# Minibinder Design Against a Histidine Phosphotransferase

The target is a histidine phosphotransferase from Sediminimonas, possibly one domain of a longer protein.

Target sequence: MIGSRICHDLISPIGAIMNGLEMMHLSEVPPSPEIDLIDECATHASARIRFFRLAYGETNTDYSISGTEIRDILDAMTLNGRVSYDWQVNGDVKRHEARIAFLGLQCLEAVLPRGGRITVKRPHTGIWQLVAEGHNMNMSADLAGMLRDGPKADALCAANVHFAMLSGVLRGAGRKPELEGTADTGTVTLRF

Starting binder sequence: NRAEKVAERYRLENLAEVLKKLKEPIKKSSPHSGDDTKKQLKFLIEIVDNILDNIEELEAESEN

Predicted structure:
Amino acid sequence: MIGSRICHDLISPIGAIMNGLEMMHLSEVPPSPEIDLIDECATHASARIRFFRLAYGETNTDYSISGTEIRDILDAMTLNGRVSYDWQVNGDVKRHEARIAFLGLQCLEAVLPRGGRITVKRPHTGIWQLVAEGHNMNMSADLAGMLRDGPKADALCAANVHFAMLSGVLRGAGRKPELEGTADTGTVTLRF
Amino acid sequence: NRAEKVAERYRLENLAEVLKKLKEPIKKSSPHSGDDTKKQLKFLIEIVDNILDNIEELEAESEN
């Protein structure tokens, strides 16, 4: 699967960056704003790989993922990023549910081209609520339609492709999505 | 499928953007660092450049 190419081909090189930074800190490199920024960007990149592995990597079993691991990933992805993440889900999450929620996060990242905040709640087992807040949001009726009905013949792009993927995943799971909000309100809510 | 290939391309581009942010602070830090730290920073740049090359290769493959 093409998604797994990121997971298989890039994990080791990203690990090499993290190892190199660790060696620098053991050498007592003086703190500086530049070193702090290097640390943040590398931590973010490493966390993005971990995120992709959970969301799109192959899985042999549907194990539970701790809320701590999920928050560690999402907090690290907030470092020197356009989007901050607030994971308010308590307890462990089955991997198949986490994968769907992470795909939903990618949908809402596309709604926030200028950045913002995404809050994740699970009001009930099997029901997710993701709320994006920001300015200059990229939200349209076409996205809601694509999520509800699936893609029409063409025109997949960065703004809509994850919505097309989420639509297919939810239909396969027998779940019905809702997408509410507008750029004017500064809030977009995705439920599923 | 088509959507999955398109999505992979954009996810690779996003990762590349995050990695490219490493290069400027490394360049700003290197002139003010001792010799050992300069070598470590040079090694980090080489790793980042290698990863960015791999991403370009993966993007090219996803178009096929």

Every structure and every effect on binding described here was computed by a structure prediction model and its scoring of the interface; nothing was measured.

## Across both helices

The first design combined Y10D, Q40D and I51A, and it was a far poorer predicted binder than the starting design, which stayed the running best. In the start, Tyr10 on helix 1 touched the target's Cys157 and Ala158. On helix 2, Gln40 lay against target Met24 and hydrogen-bonded to Ser27, while Ile51 nestled among Pro13, Ile14 and Ile17. The model could not place the three replacements reliably, so no contacts explain the loss. One plausible reason is that two new negative charges and a trimmed nonpolar side chain weakened the interface together.

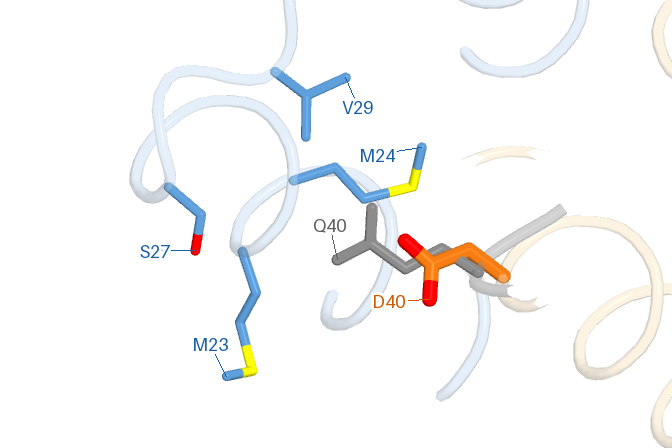
Q40D on helix 2, with target residues Met23, Met24, Ser27 and Val29; the old side chain is gray, the new one orange and the target blue. Throughout, dashed lines are the polar contacts of just the one model drawn; the text follows the consensus of the predictions, so the two can differ.

The next design carried E8S and Q40N. It too was predicted to bind far more weakly, and neither mutation was kept. Glu8, on helix 1, had rested against target Ile2, Gly3 and Ile6; Ser8 hardly reached them. Asn40 still met Met24, but its hydrogen bond moved from Ser27 to the backbone of Met23. Binder residues Leu15 and Leu19 also lost some target contacts. Both new side chains are shorter, and lost reach may be part of the cause, though the two effects cannot be separated.

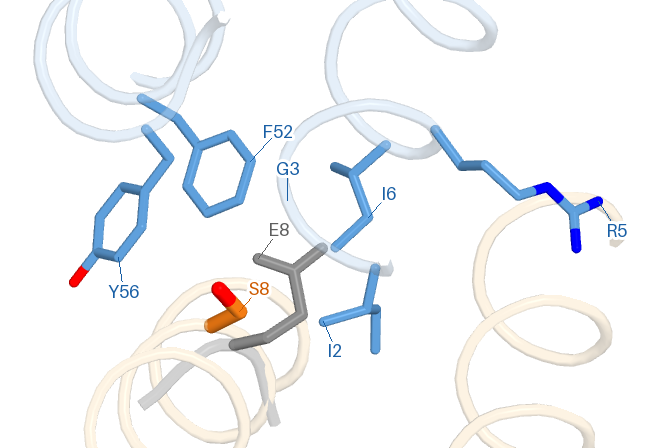
E8S on helix 1, near target residues Ile2, Gly3, Arg5, Ile6, Phe52 and Tyr56.

V6L, R11I and P25A, all on helix 1, came next. Together they made a better predicted binder, and this design became the running best. Leu6 kept Val6's contacts with target Leu156 and Val161 and added Cys157. Arg11 had touched Phe52, Tyr56, Gln106 and His162, with a hydrogen bond to His162; Ile11 gave up that bond and settled on Ile6, Phe52 and Tyr56. Ala25 kept Leu37 and Ile38 but lost Glu34. Perhaps nonpolar side chains simply suit this largely greasy surface, but no single mutation can claim the gain.

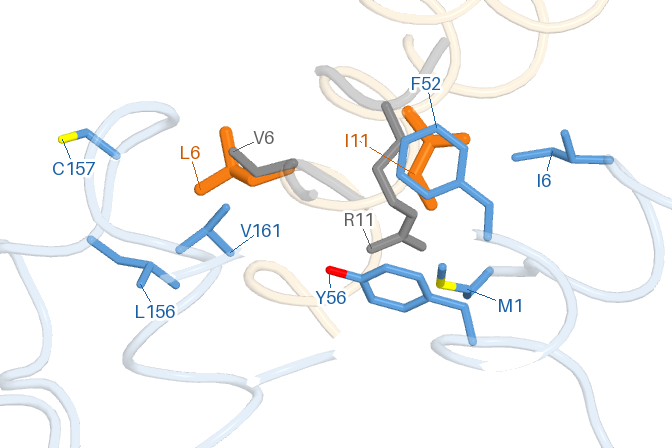
R11I and V6L on helix 1, with target residues Met1, Ile6, Phe52, Tyr56, Leu156, Cys157 and Val161.

## The middle of helix 2

The next design paired I47V with I51L. Its predicted affinity was about level with the running best, which was retained. Val47 exchanged a contact with target Ala16 for one with Pro13 and kept Ile17. Leu51 reached Leu10 and Ile14 as well as the Pro13 that Ile51 already touched. All four side chains are nonpolar and similar in size, which may be why little changed.

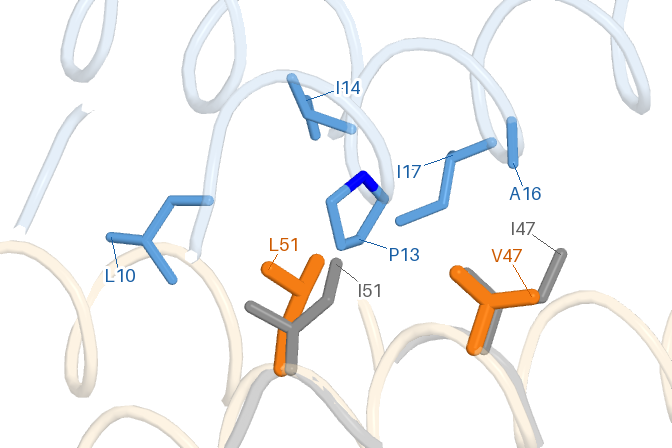
I51L and I47V on helix 2, facing target residues Leu10, Pro13, Ile14, Ala16 and Ile17.

L15I on helix 1 was then joined to I51W on helix 2. The pair was expected to reduce affinity, and the running best stood. Ile15 traded Leu15's contact with target Arg48 for one with Leu10, keeping Ile49 and Phe52. Trp51 touched five target residues, Leu10, Pro13, Ile14, Ile17 and Ile49, where Ile51 had touched only Pro13. The added contacts do not explain the poorer result. The bulk of Trp may have carried a cost, but L15I could also have contributed.

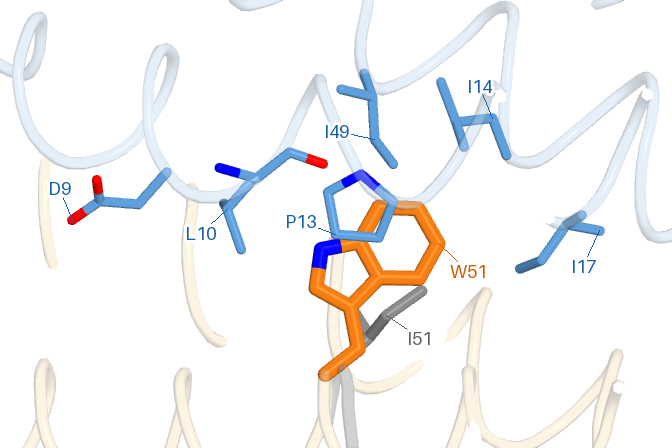
I51W on helix 2, with target residues Asp9, Leu10, Pro13, Ile14, Ile17 and Ile49.

E4I and Q40H followed, with no real change in predicted affinity, so neither was adopted. Glu4, near the start of helix 1, had no lasting target contact, whereas Ile4 lay against Ile2. His40 touched Met23, Met24 and Ser27 and hydrogen-bonded to Ser27, where Gln40 had met only Met24. Like Gln, His is polar and fairly long, which may be why it was tolerated.

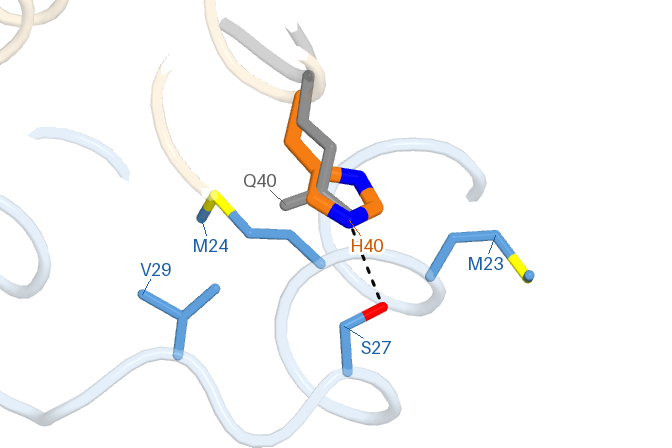
Q40H on helix 2, near target residues Met23, Met24, Ser27 and Val29.

## The helix 1 core and the end of helix 2

The next design brought together L19F and S29A, both on helix 1. It was a better predicted binder and became the running best. Leu19 had made only marginal contact with target Ile14 and Ala45; Phe19 packed firmly against both and added Ile49. Ala29 kept Ser29's contact with Glu34. The larger aromatic ring probably filled this nonpolar site better, although S29A was never tested apart from it.

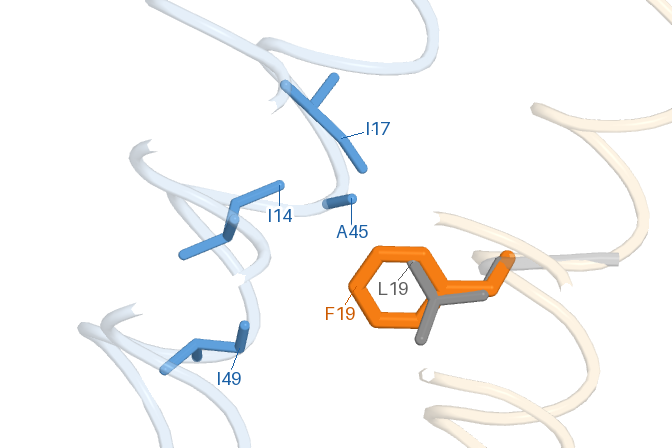
L19F on helix 1, among target residues Ile14, Ile17, Ala45 and Ile49.

N14T on helix 1 and L58Q near the end of helix 2 were also predicted to bind more tightly together, and both were carried forward. Asn14 had hydrogen-bonded to target Arg48 and touched Phe52; Thr14 lost the bond but packed against both residues. Leu58 had only grazed Arg5 and Asp9, while Gln58 lay on Arg5 and Ile6 and hydrogen-bonded to Asp9. A polar side chain plausibly suits this charged patch better than Leu, but the two contributions were not separated.

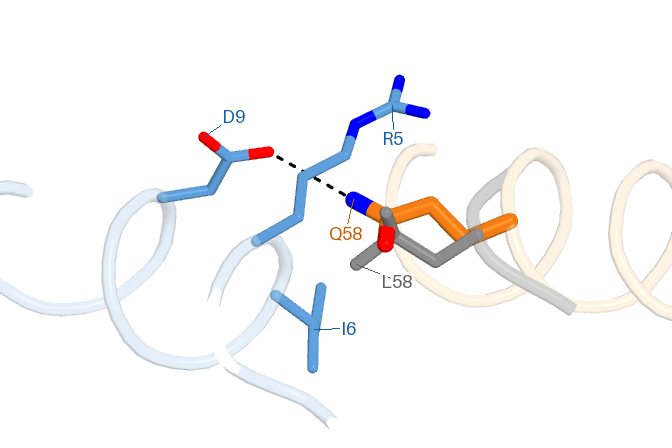
L58Q on helix 2, with target residues Arg5, Ile6 and Asp9.

E8K, I51P and E61R made up the following design. It was a poorer predicted binder, and the running best was unchanged. Lys8 swapped a contact with target Gly3 for one with Ile6, and Pro51 kept Pro13 but lost Leu10. Glu61, near the end of helix 2, had formed a salt bridge with target Arg5; Arg61 made no lasting contact. Replacing an opposite charge with a like one is a likely handicap, though proline within a helix is also usually unfavorable.

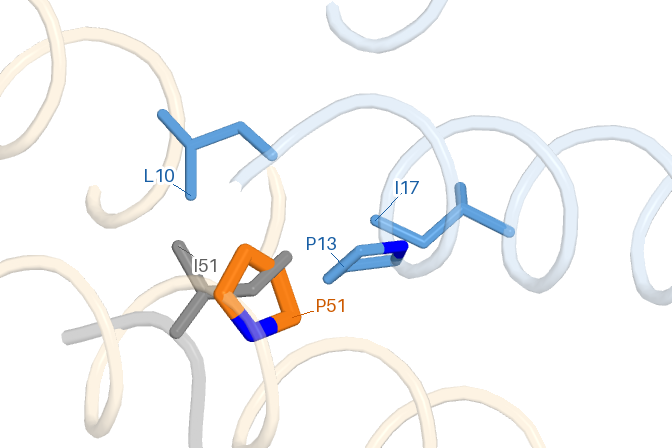
I51P on helix 2, facing target residues Leu10, Pro13 and Ile17.

## The start of helix 1

A7I, E8M and N54T were combined next, and predicted affinity held steady; none was adopted. Ala7 had touched only target Met165, while Ile7 also reached Ile2, Tyr56 and Val161. Met8 kept Glu8's contact with Gly3. On helix 2, Asn54 had hydrogen-bonded to Asp9, but Thr54 merely brushed Ile6 and Asp9. The gain in nonpolar contact may have offset the lost hydrogen bond.

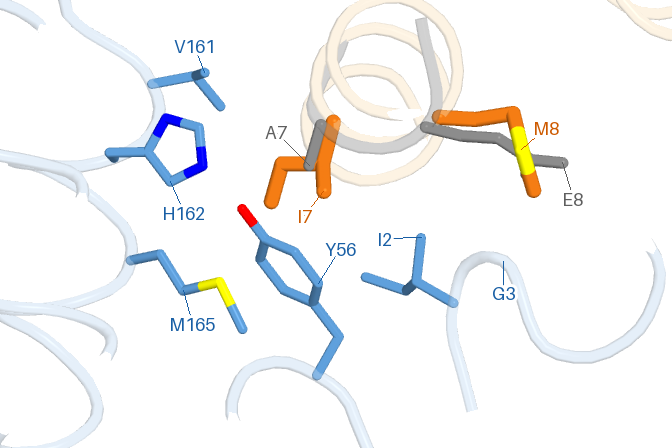
A7I and E8M on helix 1, with target residues Ile2, Gly3, Tyr56, Val161, His162 and Met165.

A7I then appeared with I51A, again with no appreciable predicted change, and the running best remained. Ile7 made the same wider set of contacts. Ala51 lost Pro13 and only grazed Leu10, as expected for a much smaller side chain. The small shifts among neighboring residues do not show whether one mutation compensated for the other.

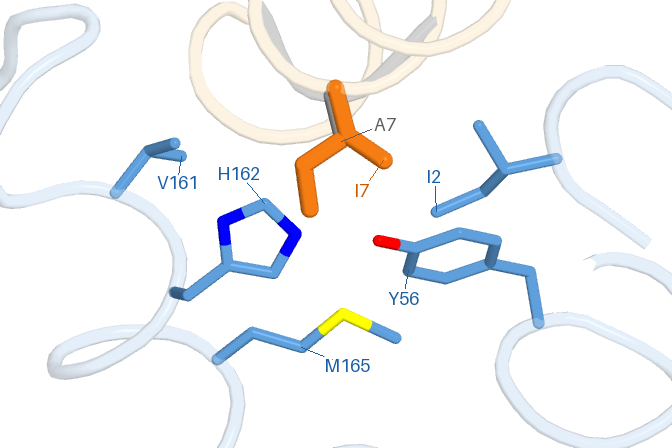
A7I on helix 1, near target residues Ile2, Tyr56, Val161, His162 and Met165.

## Leu22 and the outer positions

E4L and L22W, both on helix 1, were predicted to weaken binding severely, and neither was kept. Leu4 still met target Ile2, as Glu4 had. Trp22 touched the same four target residues as Leu22: Ile17, Ile38, Cys41 and Ala42. The contacts therefore do not account for the drop. Trp's extra size at a crowded nonpolar site is a reasonable suspect, but not an isolated one.

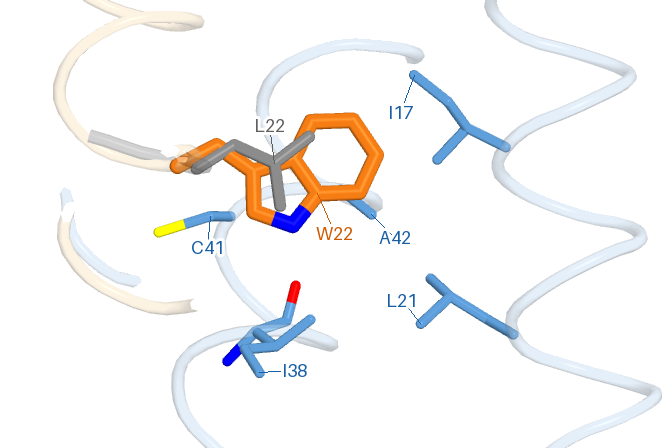
L22W on helix 1, surrounded by target residues Ile17, Leu21, Ile38, Cys41 and Ala42.

A7I returned with A60K, and the design was predicted to bind about as well as the running best, which was kept. Ile7 again spread over Ile2, Tyr56, Val161 and Met165. Neither Ala60 nor Lys60, near the end of helix 2, had a steady target contact, so little effect would be expected there.

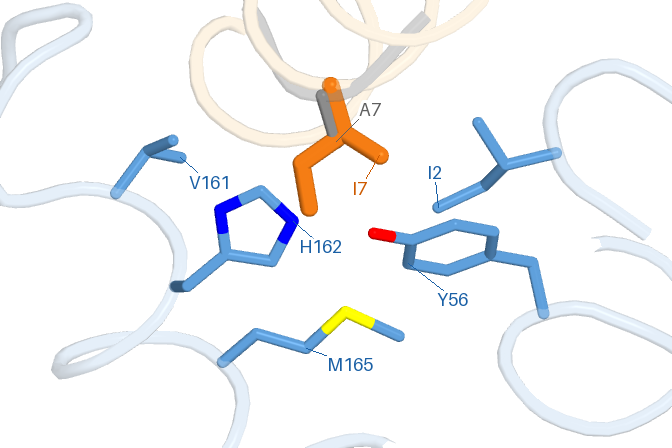
A7I on helix 1, with target residues Ile2, Tyr56, Val161, His162 and Met165.

## The helix 2 face and Tyr10

Q40N, I47K and I51W, all on helix 2, gave a far poorer predicted binder, and the running best was untouched. Asn40 lost Gln40's contact with target Met24. Ile47 had packed against Pro13, Ala16 and Ile17, but Lys47 barely met Ile17. Trp51 held the same Leu10 and Pro13 contacts as Ile51. A positive charge in a nonpolar site probably hurt, though the other mutations may have added to the damage.

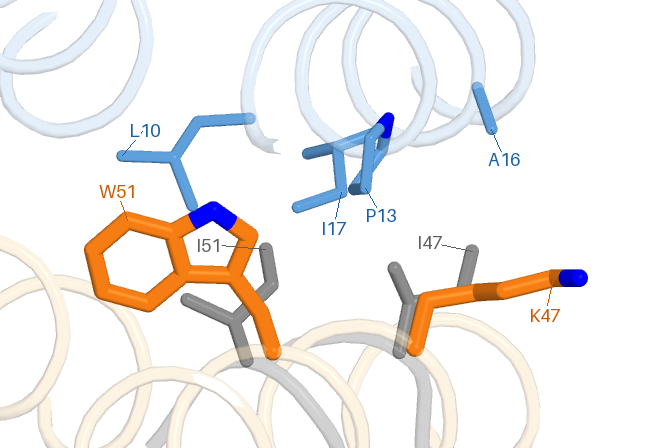
I51W and I47K on helix 2, against target residues Leu10, Pro13, Ala16 and Ile17.

Y10D and N54T were tested together next, leaving predicted affinity much the same, and neither was adopted. In the running best, Tyr10 touched target Phe52, Gln106 and His162 and hydrogen-bonded to Gln106. Asp10 kept only His162, now with a hydrogen bond. Thr54 again lost the hydrogen bond to Asp9. The new polar contact with His162 may have made up for part of what was lost.

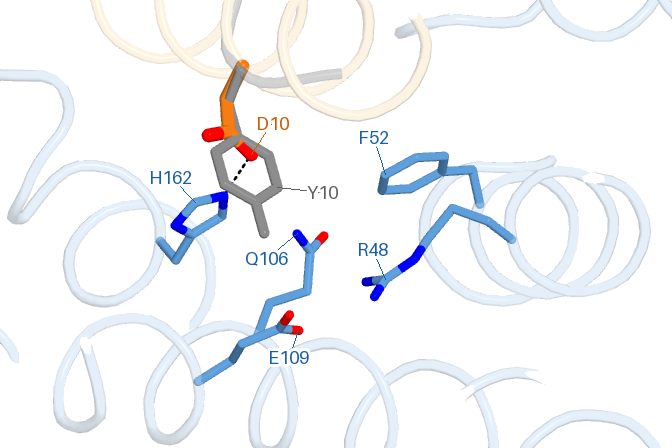
Y10D on helix 1, near target residues Arg48, Phe52, Gln106, Glu109 and His162.

## Helix 1 and the loop

A3M and A7I, both on helix 1, brought no meaningful predicted change, so the running best stayed. Ala3 had only skimmed target Leu156, Val161 and Met165; Met3 packed on all three and Ala164. Ile7 made its usual extra contacts. More nonpolar contact did not translate into a predicted gain, and the contacts do not say why.

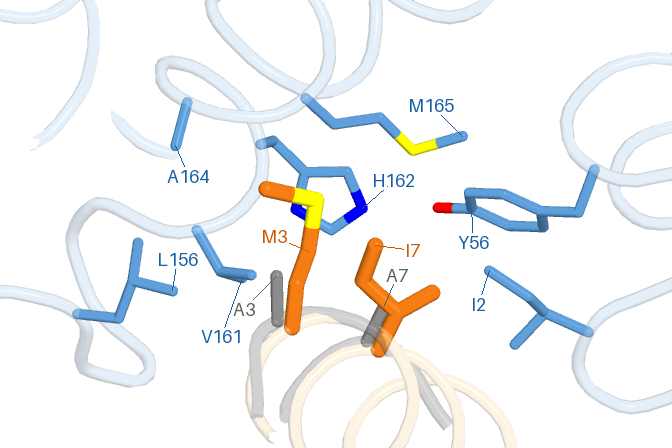
A7I and A3M on helix 1, with target residues Ile2, Tyr56, Leu156, Val161, His162, Ala164 and Met165.

Next, A7I was paired with S33H in the loop between the helices. Predicted affinity was again nearly identical, and neither mutation was retained. Ser33 had no steady contact, whereas His33 lay against target Ile35. Ile7 behaved as before. This new contact at the edge was evidently not enough to shift the prediction.

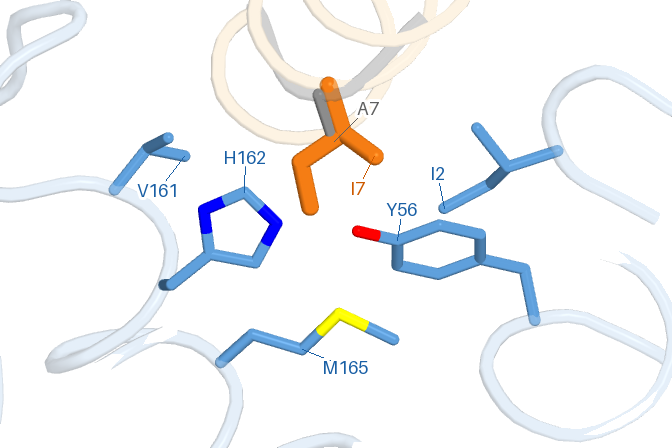
A7I on helix 1, facing target residues Ile2, Tyr56, Val161, His162 and Met165.

E4T on helix 1 and V48T on helix 2 also left the predicted affinity about where it was, and the running best was kept. Thr4 still touched target Ile2, and Thr48 brushed Ile17 just as Val48 had. With the contacts preserved, a flat result is unsurprising.

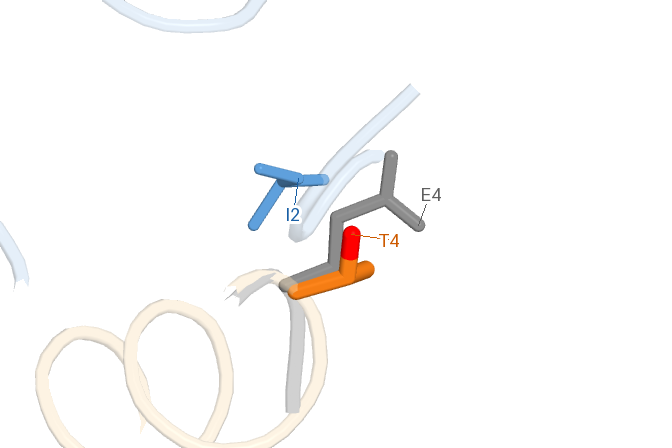
E4T on helix 1, beside target residue Ile2.

The overall best was therefore the design completed by N14T and L58Q. It also carries V6L, R11I, P25A, L19F and S29A, and it is a far better predicted binder than the start.

Final binder sequence: NRAEKLAERYILETLAEVFKKLKEAIKKASPHSGDDTKKQLKFLIEIVDNILDNIEEQEAESEN

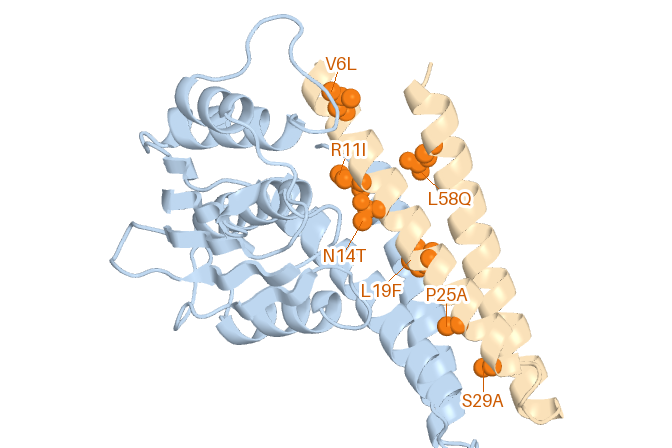
The whole final complex, with the target pale blue, the binder pale orange and the side chains that differ from the start shown as orange spheres.

## What this target wants from a binder

The predictions favor a nonpolar stripe along helix 1. Leu6, Ile11, Phe19 and Leu22 face greasy target surface, and Phe19 seems to gain from its size. Leu22 is best left alone, since the design with Trp there fared far worse.

On helix 2, positions 47 and 51 favor medium-sized nonpolar side chains: Val47 with Leu51 was tolerated, while designs with Lys47, Trp51 or Pro51 were poorer. Ala51 gave mixed results in different company. Gln40 is a sensible choice; His was tolerated, but every design with Asn or Asp there did far worse, always alongside other mutations.

Near the end of helix 2, the predictions favor polar Gln58 beside Arg5 and Asp9, and an acidic Glu61 opposite Arg5. Positions 4 and 7 appear forgiving, and wider contact there brought no predicted gain. The broader lesson is to match size and polarity to the site, and not to count on added contacts alone.